Target, the signal recognition particle 19 kDa protein from Methanobacteriaceae: MNLIIWPTYLDSRKSRSEGRRVPLEYAVESPTASEILRAARKLQLEASMESDRAYPPSWWESSGRVVVEYNGKKSELLPKIARLVRSSRKR

Starting design, an 88-residue minibinder: NDYIRKLIFEIRVLLALLRVLLQIKEVLEEMKEELEESGDDDGEDIIKELKDEIDEVNQELDEFEAKMEELIEEIEFIMKKEEEEDED

Predicted complex (target, then binder):
Amino acid sequence: MNLIIWPTYLDSRKSRSEGRRVPLEYAVESPTASEILRAARKLQLEASMESDRAYPPSWWESSGRVVVEYNGKKSELLPKIARLVRSSRKR
Amino acid sequence: NDYIRKLIFEIRVLLALLRVLLQIKEVLEEMKEELEESGDDDGEDIIKELKDEIDEVNQELDEFEAKMEELIEEIEFIMKKEEEEDED
Repeated sequence: MNLIIWPTYLDSRKSRSEGRRVPLEYAVESPTASEILRAARKLQLEASMESDRAYPPSWWESSGRVVVEYNGKKSELLPKIARLVRSSRKR
Repeated sequence: NDYIRKLIFEIRVLLALLRVLLQIKEVLEEMKEELEESGDDDGEDIIKELKDEIDEVNQELDEFEAKMEELIEEIEFIMKKEEEEDED
């Protein structure tokens, strides 16, 4: 099953009403679709990036999105992605 | 263009509904976290019920996001078509 992951889901600059879907402790500032793609691939998931897409509630920002093949719930995947994105930034 | 204005209005309505759903989800998540932190065995059934409700709200959010994208694509298609008509 293919899940769509928008960078807004993980963005510490966004409130939940603005589209964030993880707690602030898992979020990062201004995550990119590229970071999310790399994290999904580190979890050994089939993933691709669509860089021309904008999160519909913030259509003026062309953030891109990641499509991930995952046989579970988005709520289970997002914290794992978020932790890996945070880890990659500490380098 | 009256049709484009109608589509923009629908997007604004969907955005308002999406914000309400996100607020509902936040309340549900706060309730679930509070019960989990208490460690009370009596709350286990309620935690499962809250998890199921949160999953339903997430599915509704995904549907609203997809519908908004469809409307935006339709506006872009109409605008591109109007540019082609203006050239001749």

The site combines basic residues (Arg16, Arg21, Arg53, Arg65, Lys73, Lys74) with a loop carrying Tyr55, Pro56, Pro57 and Trp59. The binder's first helix lies against target Arg16, Ser17 and Pro57. Its second helix covers Pro56 and pairs acidic side chains with the target's arginines and lysines. All structures and binding outcomes here are computed by a model, and none is measured experimentally.

## Mutant 1

N58S comes out ahead of the starting design in the prediction and is kept. Binder Asn58, on the second helix, grazes target Arg21 and Ser75, while serine grazes only Arg21. Further along, binder Glu69 gains contact with target Pro56, and binder Ile72 with target Trp59, so the smaller side chain may let the helix settle differently.

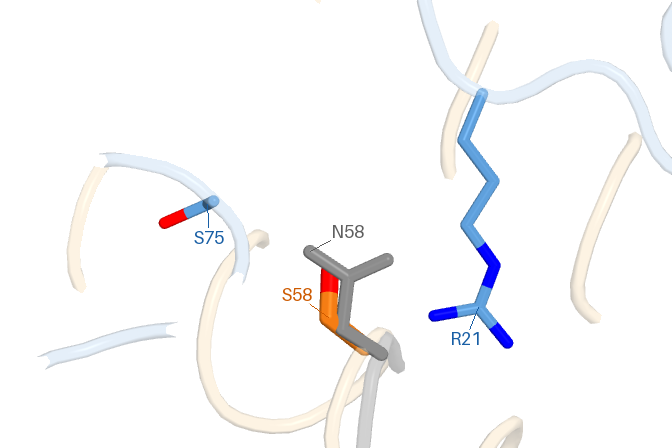
N58S beside target Arg21 and Ser75, with the old side chain gray, the new one orange and target residues blue. Only one of the repeated predictions is pictured each time, with dashes for its possible hydrogen bonds; only those that persist from model to model count as bonds in the text.

## Mutant 2

L22D/E65W falls far behind the best design so far in the prediction and is dropped. The model cannot place it reliably, leaving only the old contacts as evidence. Binder Leu22 rests on target Ser17. Binder Glu65 hydrogen-bonds to target Tyr9 and Tyr55 and forms a salt bridge with Arg21. A bulky, neutral tryptophan cannot reproduce that network, though either replacement could be responsible.

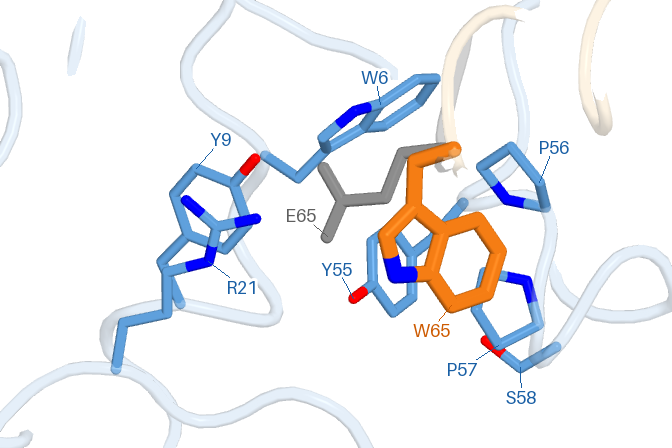
E65W overlaid on the earlier pose, among target Trp6, Tyr9, Arg21 and Tyr55.

## Mutant 3

D62E/E69I is computed to be very unfavorable and is discarded, with no dependable pose. Binder Asp62 normally pairs with target Arg21 and Lys74, and binder Glu69 with target Arg53 and Arg65. Isoleucine removes the charge at 69, while glutamate keeps it at 62 but extends its reach. Either could disrupt the second helix's salt bridges.

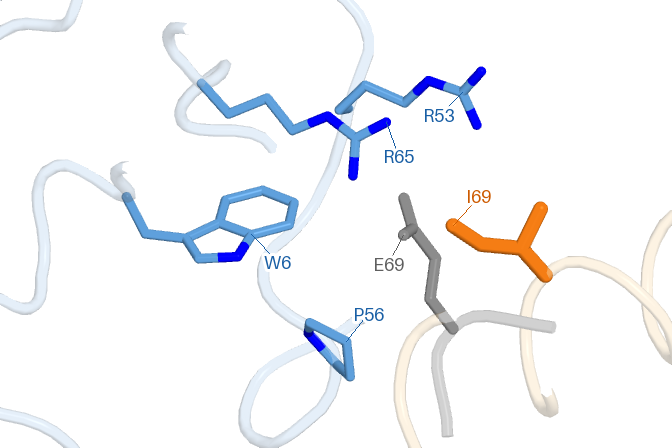
E69I with target Trp6, Arg53, Pro56 and Arg65.

## Mutant 4

L18V/L22F/E29R is much less likely to bind, by the model, and is rejected. Its placement is uncertain. The replacements reshape the first helix where it meets target Pro57 and Ser17, and put a positive charge where binder Glu29 pairs with target Arg16. Repulsion and poor fit are both plausible.

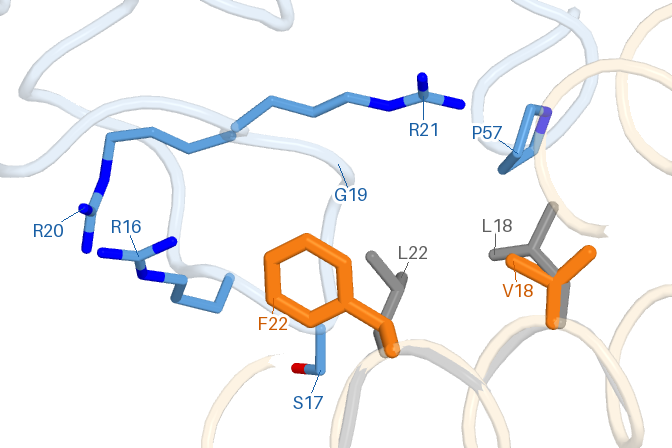
L22F and L18V overlaid on the earlier pose, near target Arg16, Ser17, Arg21 and Pro57.

## Mutant 5

I8K/R19Q outperforms the best design so far in silico, and both replacements carry forward. Before and after, binder position 8 has no stable target contact and position 19 only brushes target Ser17. Removing an arginine near a basic surface may help, but the contacts do not explain the gain.

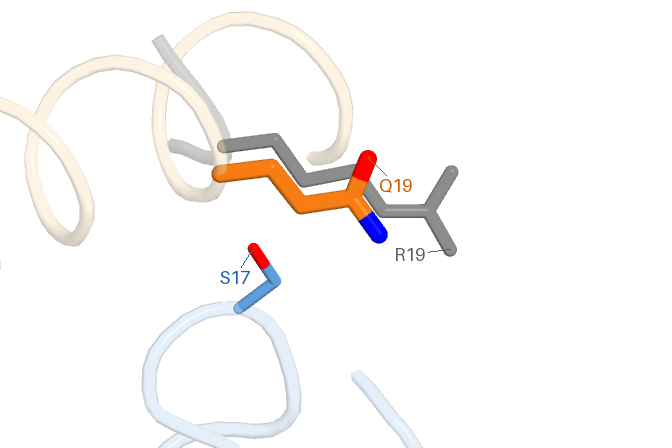
R19Q next to target Ser17.

## Mutant 6

E26G underperforms in silico, so the binder keeps Glu26. The glutamate lies against target Arg16, which glycine hardly reaches, and a new contact between binder Leu22 and target Gly19 does not compensate. The cost may come from lost packing, lost negative charge or glycine's tendency to loosen a helix.

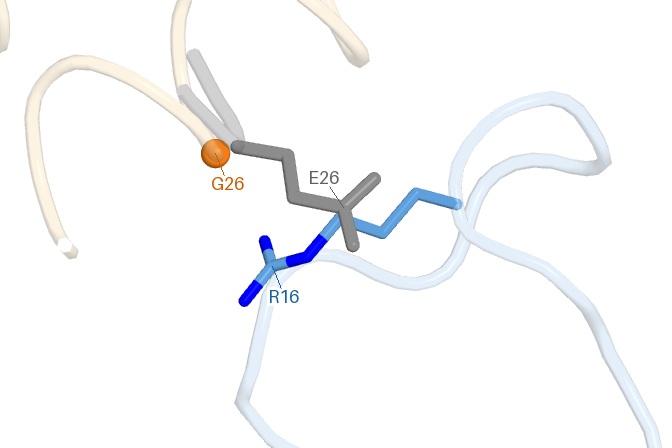
E26G next to target Arg16.

## Mutant 7

L22N/E73D is computed to be favorable and becomes the best design so far. Binder Leu22 leans on target Arg16 and Ser17, whereas asparagine stays against Arg16 and hydrogen-bonds to its backbone. Binder Asp73 preserves the salt bridge to target Arg53. The new hydrogen bond may contribute, although binder Lys25 loses one to the backbone of target Arg21 and neither replacement is tested alone.

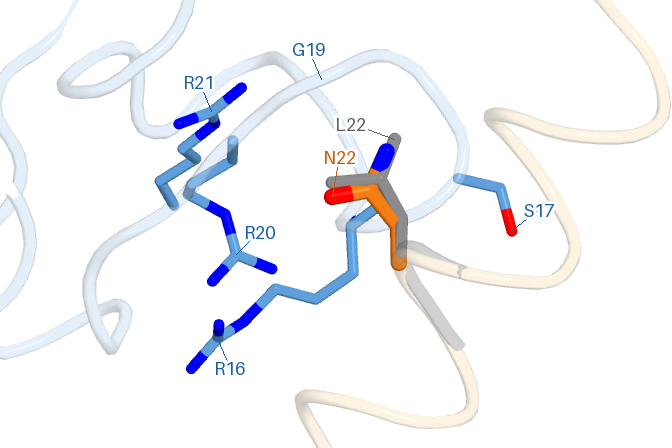
L22N with target Arg16, Ser17, Gly19, Arg20 and Arg21.

## Mutant 8

L61I/E76K comes out about level in the prediction and is not adopted. Binder Leu61 sits against target Arg21, which isoleucine only skims, and position 76 makes no lasting contact either way. The binder gains a salt bridge to target Lys73 and contact with Trp6 but loses packing against Lys74, changes that may cancel.

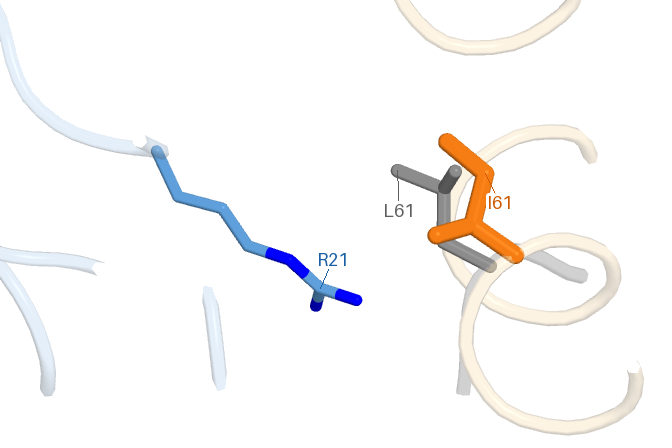
L61I beside target Arg21.

## Mutant 9

K25D/L61I/I75V underperforms heavily in silico and is set aside. Binder Lys25 sits near the like charge of target Arg16, so aspartate might seem suitable, yet the model finds no convincing pose. The mutant also alters binder Leu61, against target Arg21, and binder Ile75, which has no stable target contact. The cause is unresolved.

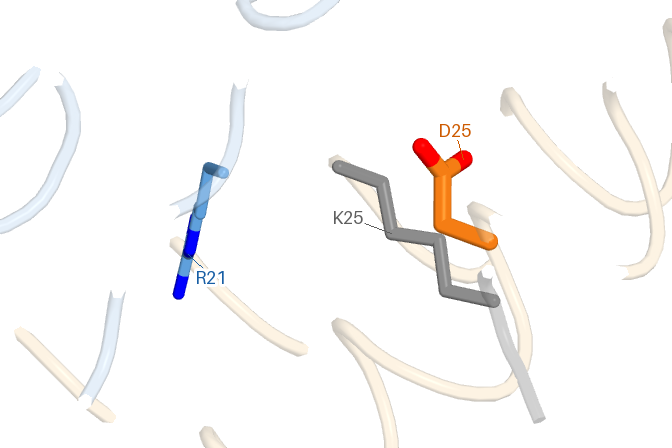
K25D beside target Arg21.

## Mutant 10

L18K/D52E comes out far behind in the prediction and is dropped. Binder Lys18 hydrogen-bonds to target Tyr55 and meets Pro57 more fully than leucine does. However, binder Gln19 and Gln23 lose their contacts with target Ser17, and position 52 loses its light touch on target Lys73. A positive charge beside this proline loop may cost more than a hydrogen bond returns, though D52E could also contribute.

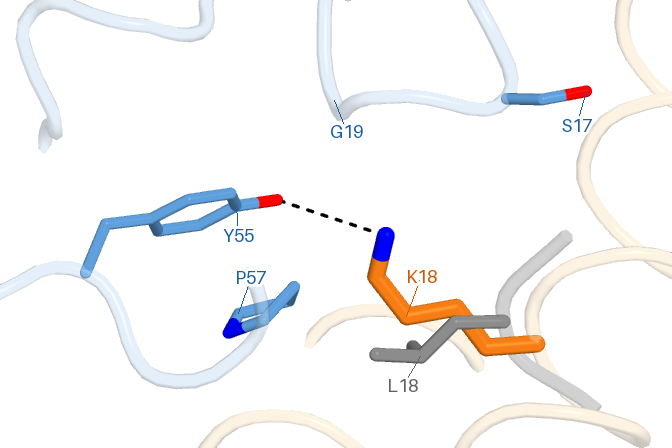
L18K with target Ser17, Gly19, Tyr55 and Pro57.

## Mutant 11

Q23L/E33M/E76K is more likely to bind, by the model, and all three replacements are kept. Binder position 23 trades a hydrogen bond to target Ser17 for packing against it. Binder Lys76 just reaches target Trp59, while Met33 makes no stable contact. Leucine's fit or a steadier helix could help, but the effects cannot be separated.

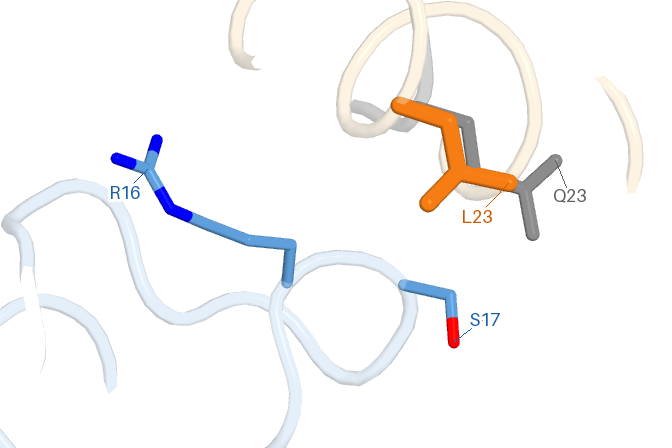
Q23L with target Arg16 and Ser17.

## Mutant 12

K32E is computed to be strongly unfavorable, so the binder retains Lys32. Neither side chain has a lasting target contact, yet the pose moves. Binder Asn22 gains hydrogen bonds to target Arg16 and the Arg20 backbone, while binder Asp52 loses its salt bridge to target Lys73 and binder Asp55 its packing there. The charge reversal appears to act indirectly.

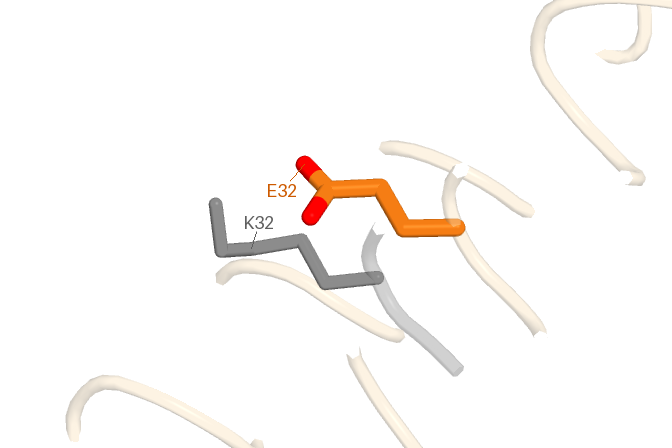
K32E, with the old binder overlaid on the new pose and no target residue close enough to draw.

## Mutant 13

F77A leaves the prediction essentially unchanged and is not carried forward. Neither phenylalanine nor alanine at this second-helix position engages the target, which probably explains why the ring is dispensable.

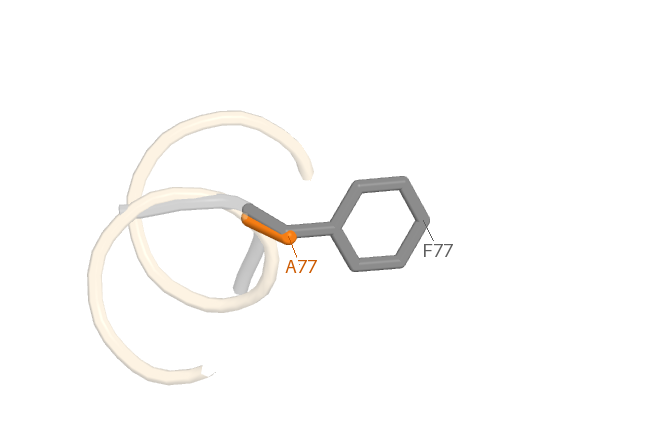
F77A, with no target residue close enough to draw.

## Mutant 14

By the model, L61Q/E65W/K76I is far less likely to bind, and it is rejected. No reliable pose emerges. As in mutant 2, tryptophan replaces the binder glutamate that links target Tyr9, Tyr55 and Arg21. The repeat casts suspicion on E65W, but the other replacements alter contacts with target Arg21 and Trp59.

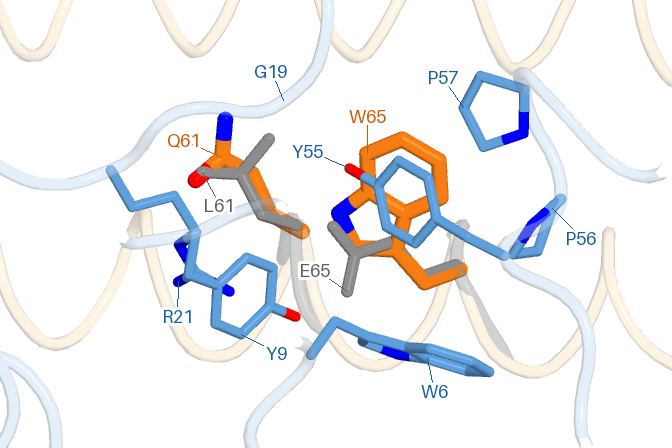
E65W and L61Q among target Trp6, Tyr9, Arg21 and Tyr55.

## Mutant 15

N22D/L23K/E69L trails far behind in the prediction and is discarded, its placement undetermined. Like isoleucine in mutant 3, leucine at binder position 69 cannot form salt bridges with target Arg53 and Arg65. The new first-helix charges, at positions facing target Arg16 and Ser17, may add to the loss.

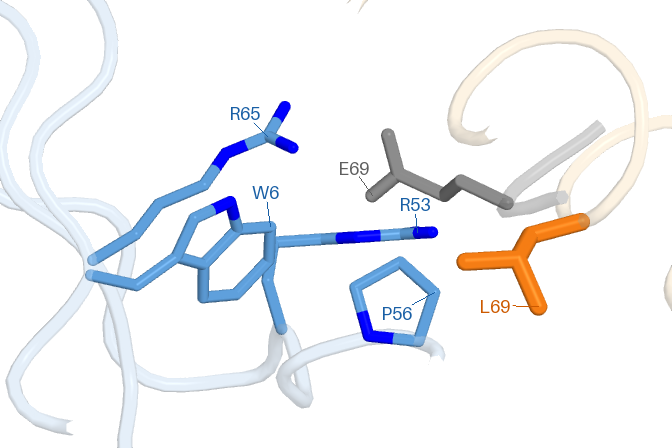
E69L overlaid on the earlier pose, with target Trp6, Arg53, Pro56 and Arg65.

## Mutant 16

L61I/K76M underperforms the best design so far in silico and is not kept. Binder Met76 settles against target Trp59, and the salt bridge to target Lys73 passes from binder Asp52 to Asp55. As in mutant 8, binder Ile61 scarcely meets target Arg21, and binder Asp62 stops packing against target Lys74. Binder Lys25 also nears the like charge of Arg21. Together these may outweigh the methionine contact.

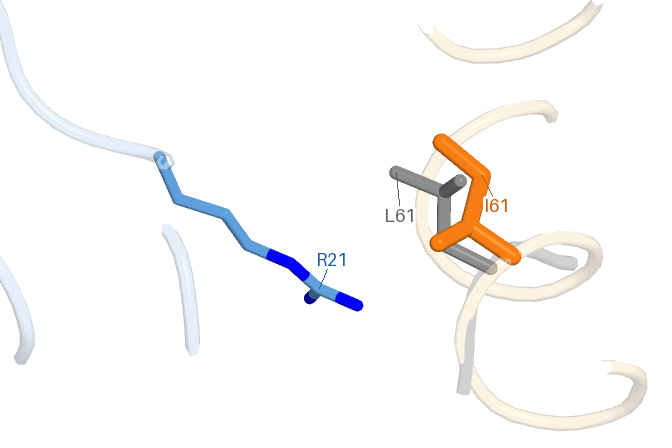
L61I next to target Arg21.

## The resulting design

The best design overall is mutant 11: NDYIRKLKFEIRVLLALLQVLNLIKEVLEEMKMELEESGDDDGEDIIKELKDEIDEVSQELDEFEAKMEELIDEIKFIMKKEEEEDED

It carries I8K/R19Q/L22N/Q23L/E33M/N58S/E73D/E76K and comes out far ahead of the start in the prediction, with a confidently modelled interface.

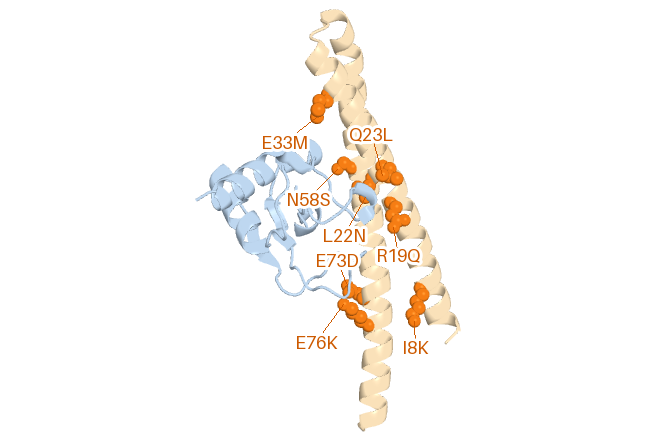
The final complex, with the target pale blue, the binder pale orange and side chains that differ from the start as orange spheres.

## What the target wants

The predictions favor acidic side chains placed against the target's basic ones. On the second helix, binder Asp52 pairs with target Lys73, Asp62 with Arg21 and Lys74, Glu69 with Arg53 and Arg65, and Asp73 with Arg53, while binder Glu65 joins target Tyr9, Tyr55 and Arg21. Nonpolar binder residues lie alongside, with Leu61 on target Arg21 and Leu15, Met68 and Ile72 on the proline loop.

Around target Arg16 and Ser17, the favored binder has neutral amides at 19 and 22, leucine at 23, and glutamates at 26 and 29. Single replacements support serine over asparagine at 58 and argue against glycine at 26 or glutamate at 32, so extra negative charge is not automatically useful. With less certainty, because the evidence comes from combined replacements, the predictions disfavor hydrophobic residues at binder positions 65 and 69, lysine at 18 and arginine at 29.